The target is a DUF1667 domain-containing protein from Eubacteriales, and the sequence used here may be one domain of it.

Target sequence: MEKKELICVGCPLGCVVNVELEEGVIKNISGYSCKRGVTYAQKEITNPARIVTSTIKVEGGEKPLVSVKTKQNVPKNSIFQCMDDIRNVVARAPITAGDVLIENVAETGVEVVATKDVGIDVGTST

The site centres on the target's strand residues T53 to K57, L65 and S67. Around them lie the loop residues R50, I51, P64, T115 and K116, and a helical stretch that includes K76, I79, M83 and R87.

The starting design is a helical minibinder of 75 residues: SSALERAFELQDYDSMENLLNSVDQYLLLAPGLKVTEDDLREMIREHAKILEVPPEATQIVIDEMVKEFRKVMAQ

Predicted complex (target, then binder):
Amino acid sequence: MEKKELICVGCPLGCVVNVELEEGVIKNISGYSCKRGVTYAQKEITNPARIVTSTIKVEGGEKPLVSVKTKQNVPKNSIFQCMDDIRNVVARAPITAGDVLIENVAETGVEVVATKDVGIDVGTST
Amino acid sequence: SSALERAFELQDYDSMENLLNSVDQYLLLAPGLKVTEDDLREMIREHAKILEVPPEATQIVIDEMVKEFRKVMAQ
Repeated sequence: MEKKELICVGCPLGCVVNVELEEGVIKNISGYSCKRGVTYAQKEITNPARIVTSTIKVEGGEKPLVSVKTKQNVPKNSIFQCMDDIRNVVARAPITAGDVLIENVAETGVEVVATKDVGIDVGTST
Repeated sequence: SSALERAFELQDYDSMENLLNSVDQYLLLAPGLKVTEDDLREMIREHAKILEVPPEATQIVIDEMVKEFRKVMAQ
């Protein structure tokens, strides 16, 4: 019998939820104050994954920044590392929406892609 | 701010945390660049759509983060 203690993030109260597992199967959930805590614990145990978005700097572009996102969900425990990896990227115009900027973000096997086109700044000299 | 606390109450905490971190990154990069308040509003709306943040929570983030943008750009 494995026991996990989770802090519910479904609301600002932050209730402590206790989960008992046997061979990866949830056997009991307790300690919650509302049904959100039960739902949160079930999701966190079974499928803790999210899309990550951020912003990066663009050199030589008509716009100086572009939004990016992970192409698929990444594990929730990798989100911070995803954002940290993205912080280190500077893209160069031209950018087309869907261009891959990171091939394997935070060792997740997931790509980070641009969400918008950014054309070359016509005022830029060679 | 109590407005941002209400926004967390309206939707998934992880989505809100990502949205706010994306805005923090934007605000970190913005000084010295030719970006406007409208550019920030558009970014927040775009990210909120991807993250499935409801319109009510999105508007709260816009209002609070535009205030922070003004402070950062005035320096």

Its second helix lies along the site, with D14 pairing with target K76, N18 and S22 hydrogen bonding to target T53, and Y26 and L29 covering target T55 and L65. Binder L33 and V35 reach target P64 from a loop. On the binder's third helix, E46 and H47 both hydrogen bond to target S67.

All structures and binding effects described here are computed by a prediction model, not measured in a laboratory. Each candidate adds mutations to the parent, meaning the best design so far, and is compared with it.

Q25E/L51F is predicted to be advantageous. Binder Q25 rests against target T55 and R87, whereas the glutamate forms a salt bridge with R87 and leans on M83. Binder F51 keeps the leucine's contact with target T53 and also reaches target I51. Either the charge pair or the larger hydrophobic surface could outweigh the contacts lost elsewhere, which include a salt bridge from binder D12 to target R50. This candidate becomes the parent.

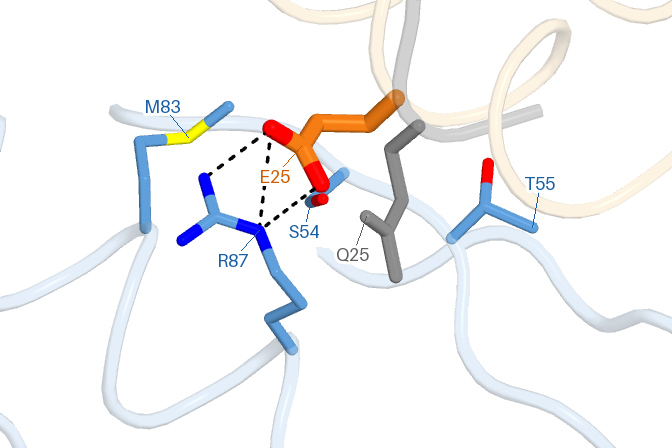
Q25E beside target T55, M83 and R87, with the old side chain in gray, the new one in orange and target residues in blue. Each close-up shows one of several predicted models, with close polar atoms joined by dashes; some don't hold up in repeat predictions, and the text doesn't count them.

D14S/K34R/E46D is predicted to be damaging. Serine at binder position 14 gives up the salt bridges to target R50 and K76, while position 34 stays at the fringe, near target P64. D46 forms a salt bridge with target K116 but lacks the hydrogen bonds that E46 makes to target S67 and T115, probably because it is a carbon shorter. The parent stays.

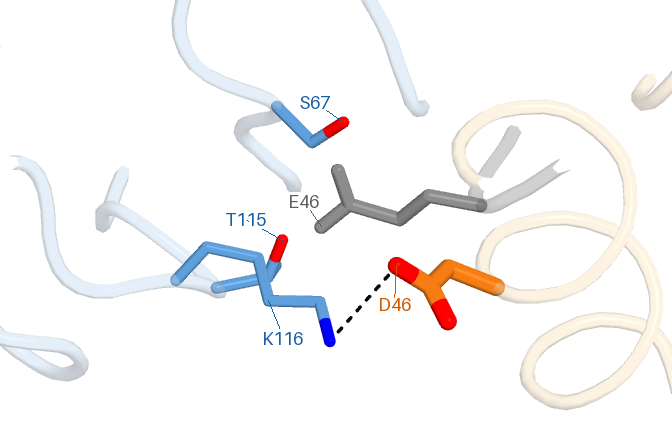
E46D with target S67, T115 and K116.

D14S alone is predicted to be tolerated, with no clear change. A hydrogen bond to target R50 replaces the salt bridges to R50 and K76, so these charge pairs appear dispensable. The previous loss therefore more likely comes from K34R, E46D or the combination. The parent keeps D14.

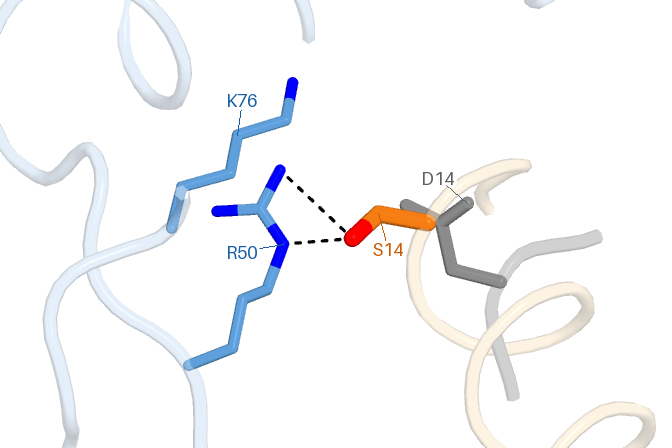
D14S with target R50 and K76.

For L33Q/D39Y/E46D, the prediction is severely damaging, and the model cannot place the binder reliably. In the parent, L33 covers target P64 and L65, D39 pairs with target K63, and E46 bonds to target S67 and T115. The mutations make a hydrophobic contact polar, remove a charge and shorten a hydrogen-bonding side chain. Any of these could be responsible, and none is kept.

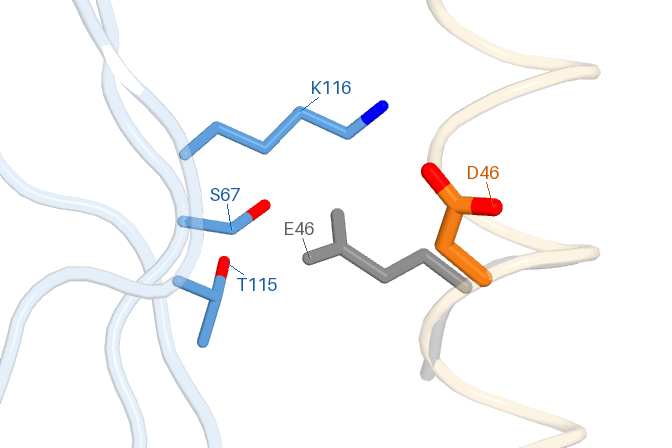
E46D near target S67, T115 and K116, with the variant laid onto the parent's pose.

L33W is predicted to be highly damaging, again leaving no trustworthy binding position. The parent's leucine lies against target P64 and L65. Tryptophan is also hydrophobic, so the likely problem is that its broad, rigid ring does not fit this spot or disturbs the binder's loop. L33 remains.

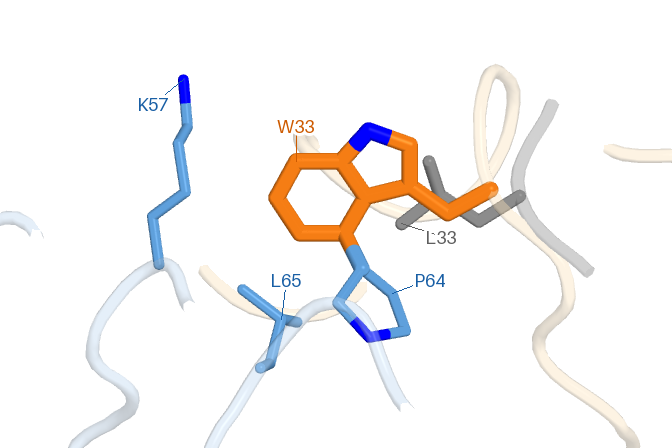
L33W with target K57, P64 and L65.

The candidate D12Q/S22M/F51Y is predicted to be strongly damaging. Methionine at binder position 22 touches target T53 and S54 but cannot supply the serine's hydrogen bond to T53. Binder Y51 gains hydrogen bonds to T53 while losing the contact with target I51, and Q12 only grazes target V9 and G10. The binder shifts, and its L29 leaves target K57. Crowding at position 22 is a plausible cause, though it is not tested alone. The parent is unchanged.

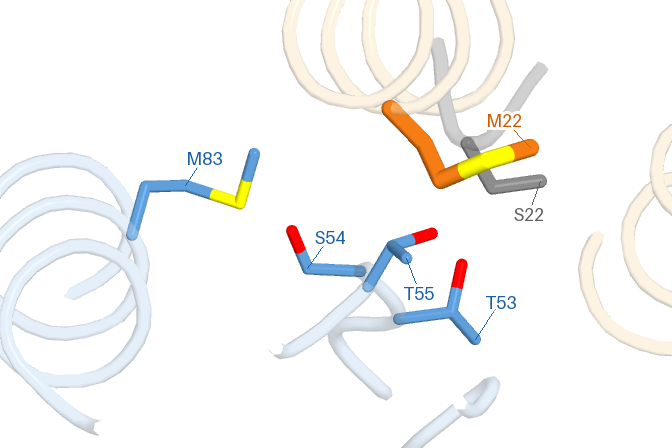
S22M with target T53, S54, T55 and M83.

With D14Y/S22N/E25D, the predicted effect is very damaging. Binder Y14 loses the salt bridges to target R50 and K76 and hardly meets R50. N22 still hydrogen bonds to target T53, and D25 still pairs with target R87 but no longer touches M83. The binder moves, with its I50 taking over from F51 against target I51. Since serine is acceptable at position 14, lost charge alone is an unlikely explanation, and altered side-chain sizes may matter more. The candidate is dropped.

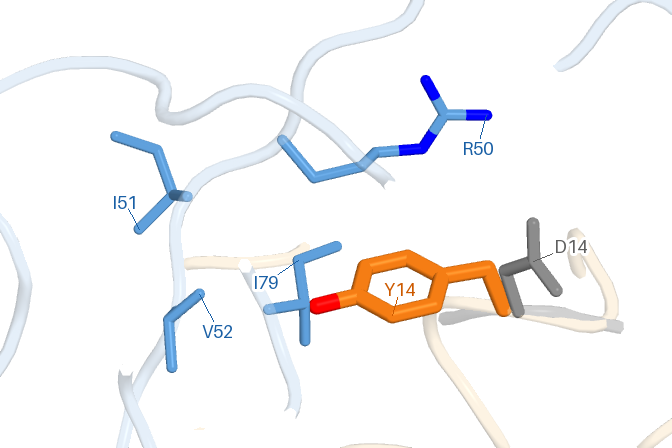
D14Y near target R50, I51, V52 and I79, with the parent binder laid onto the new pose.

D12N is predicted to be tolerated, performing much like the parent. Neither aspartate nor asparagine holds a steady target contact here, which fits the small effect of removing the charge. Binder L29 loses its contact with target K57 at no evident cost. D12 is retained.

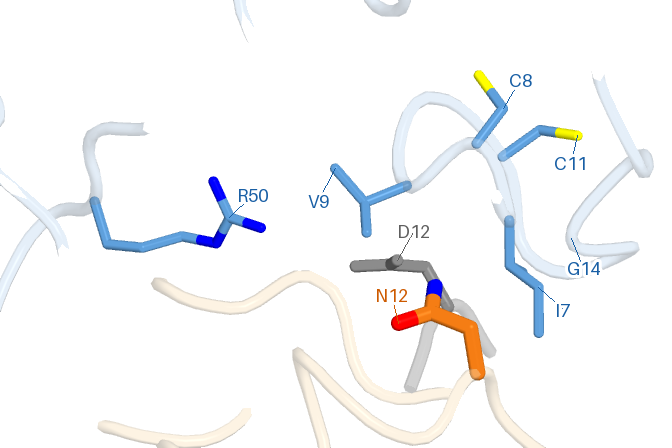
D12N with target I7, C8, V9, C11, G14 and R50.

L29V/D39M is predicted to be damaging by a wide margin. Binder L29 spans target T55, K57 and L65, and the shorter valine no longer reaches T55. Methionine at binder position 39 trades the salt bridge to target K63 for glancing contact with K63 and P64. Valine is also less favorable in a helix than leucine. The two mutations cannot be separated, and neither is carried forward.

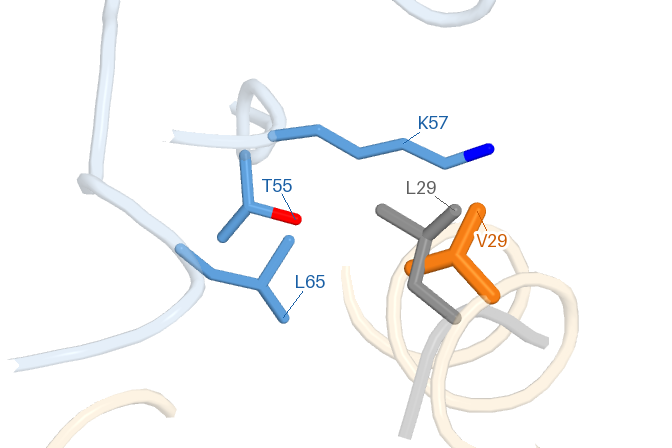
L29V with target T55, K57 and L65.

D14T/E25D/E46K comes out as severely damaging in the prediction, which yields no dependable arrangement of the complex. All three mutations alter acidic residues that contact the target in the parent. E46K is a natural suspect, since it replaces the hydrogen-bond partner of target S67 and T115 with a positive charge beside target K116. The other mutations may contribute, and the parent stays.

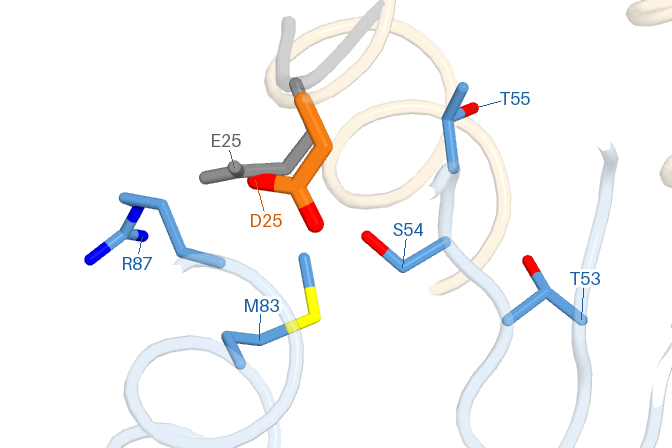
E25D near target T53, S54, T55, M83 and R87, with the variant laid onto the parent's pose.

On its own, E46L is predicted to be highly damaging, and the binder's position again becomes uncertain. Leucine cannot hydrogen bond to target S67 and T115 or complement the charge of K116. Together with the aspartate and lysine candidates, this suggests that the position needs both the carboxylate and the reach of glutamate. E46 is kept.

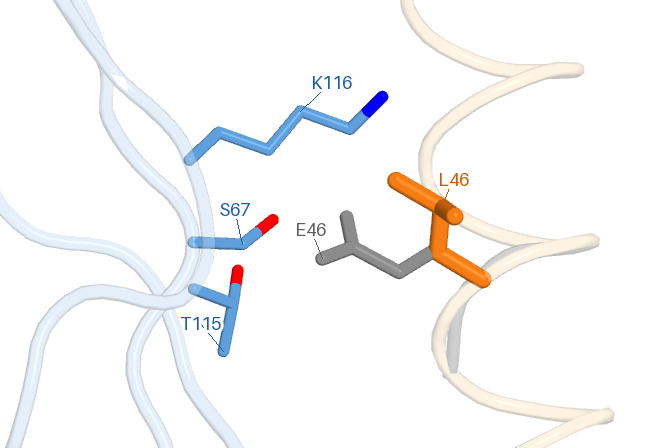
E46L near target S67, T115 and K116, with the variant laid onto the parent's pose.

N18L is predicted to be advantageous. In the current parent, binder N18 only skims target R50 and I51. Leucine settles against target R50 and I79, probably burying nonpolar surface on the isoleucine and the arginine's carbon chain. It also suits a helix better than asparagine does. Although binder F51 loses its contact with target I51, this single mutation gives the new parent.

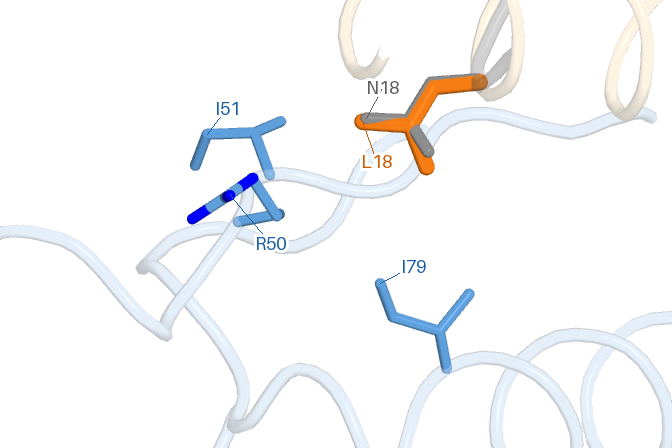
N18L with target R50, I51 and I79, with the previous binder laid onto the new pose.

The prediction for E5A/D12W/Y26I is strongly damaging. Binder position 5 has no steady target contact before or after, and W12 loses the salt bridge that D12 makes to target K43 in this parent. Binder Y26 covers target T55 and L65, but isoleucine reaches only T55. Nearby, binder L29 comes off T55 and V35 comes off target P64, despite new contacts elsewhere. The ring may help organise this hydrophobic cluster, though Y26I is not isolated. The parent stays.

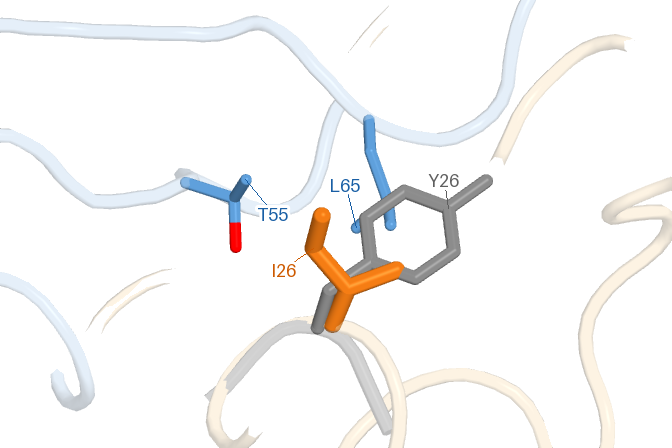
Y26I with target T55 and L65, with the parent binder laid onto the new pose.

L28Y is predicted to be tolerated, with essentially no net effect. The leucine scarcely reaches target R87, while the tyrosine lies against it, as aromatic rings often do with arginine. Binder E25 meanwhile leans toward R87 and away from target M83, which may offset the added contact. The parent keeps L28.

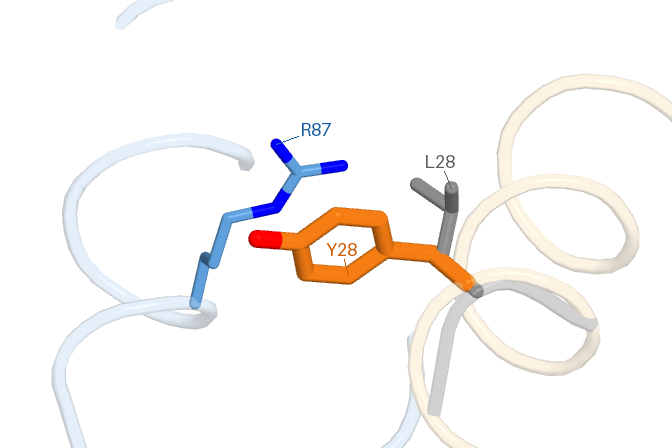
L28Y with target R87.

E25Q/L28Y/P54N is predicted to be advantageous. Binder position 25 returns to glutamine, exchanging the salt bridge to target R87 and the contact with M83 for hydrogen bonds to the backbone of target T55 and R87. Unlike glutamate, glutamine can donate hydrogen bonds as well as accept them. Binder Y28 lies against R87 and now hydrogen bonds to target N88. The pose shifts, bringing binder L29 onto target I56 and V35 onto target L65.

Binder position 54 has no steady target contact as either residue, so any effect there is probably indirect. Because L28Y alone is neutral, the gain seems to need E25Q, P54N or both. All three mutations pass into the new parent.

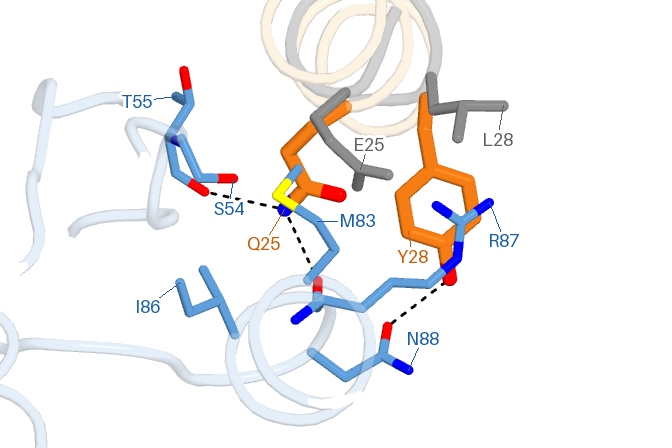
E25Q and L28Y with target S54, T55, M83, I86, R87 and N88.

Y26L/H47F is predicted to be heavily damaging. Binder L26 makes only marginal contact with target T55 and L65, which the tyrosine covers. F47 sits against target T53, S54 and S67 as histidine does, but cannot hydrogen bond to T53 and S67. Binder Q25 also loses its backbone hydrogen bonds to the target. Thinner packing and unsatisfied polar groups are both plausible causes, and the parent stays.

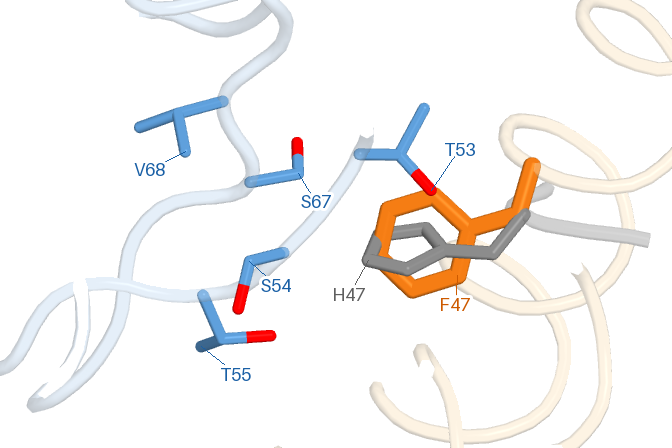
H47F with target T53, S54, T55, S67 and V68.

The best design overall is the E25Q/L28Y/P54N candidate, which differs from the start by N18L/L28Y/L51F/P54N. It is predicted to be far better than the starting design, and its interface is modelled with confidence.

Final sequence: SSALERAFELQDYDSMELLLNSVDQYLYLAPGLKVTEDDLREMIREHAKIFEVNPEATQIVIDEMVKEFRKVMAQ

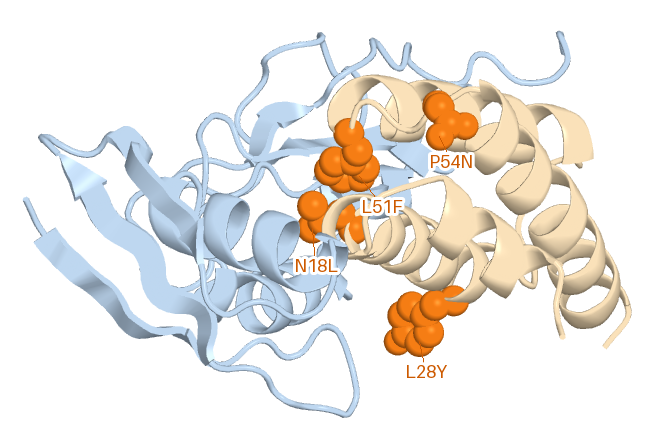
The final complex, with the target in pale blue, the binder in pale orange and side chains that differ from the start as orange spheres.

Against this target, the predictions favor a polar centre flanked by well-fitted hydrophobic side chains. The clearest evidence, from single mutations, supports glutamate at binder position 46 for target S67 and T115, leucine at 33 for target P64 and L65, and leucine at 18 for target R50 and I79.

Evidence from combined mutations favors keeping binder S22 and H47 as hydrogen-bond partners of target T53, and Y26 and L29 as cover for target T55 and L65. The best model also places binder Q25 and Y28 by target R87, and F51 against target T53, though their individual contributions are unresolved. Binder positions 12 and 14 each accept a small neutral replacement for aspartate.

The predictions argue against leucine at binder position 46 and tryptophan at 33. Less directly, they disfavor aspartate or lysine at 46, smaller side chains at 26 and 29, nonpolar ones at 22 and 47, and removing the binder D39 charge that faces target K63.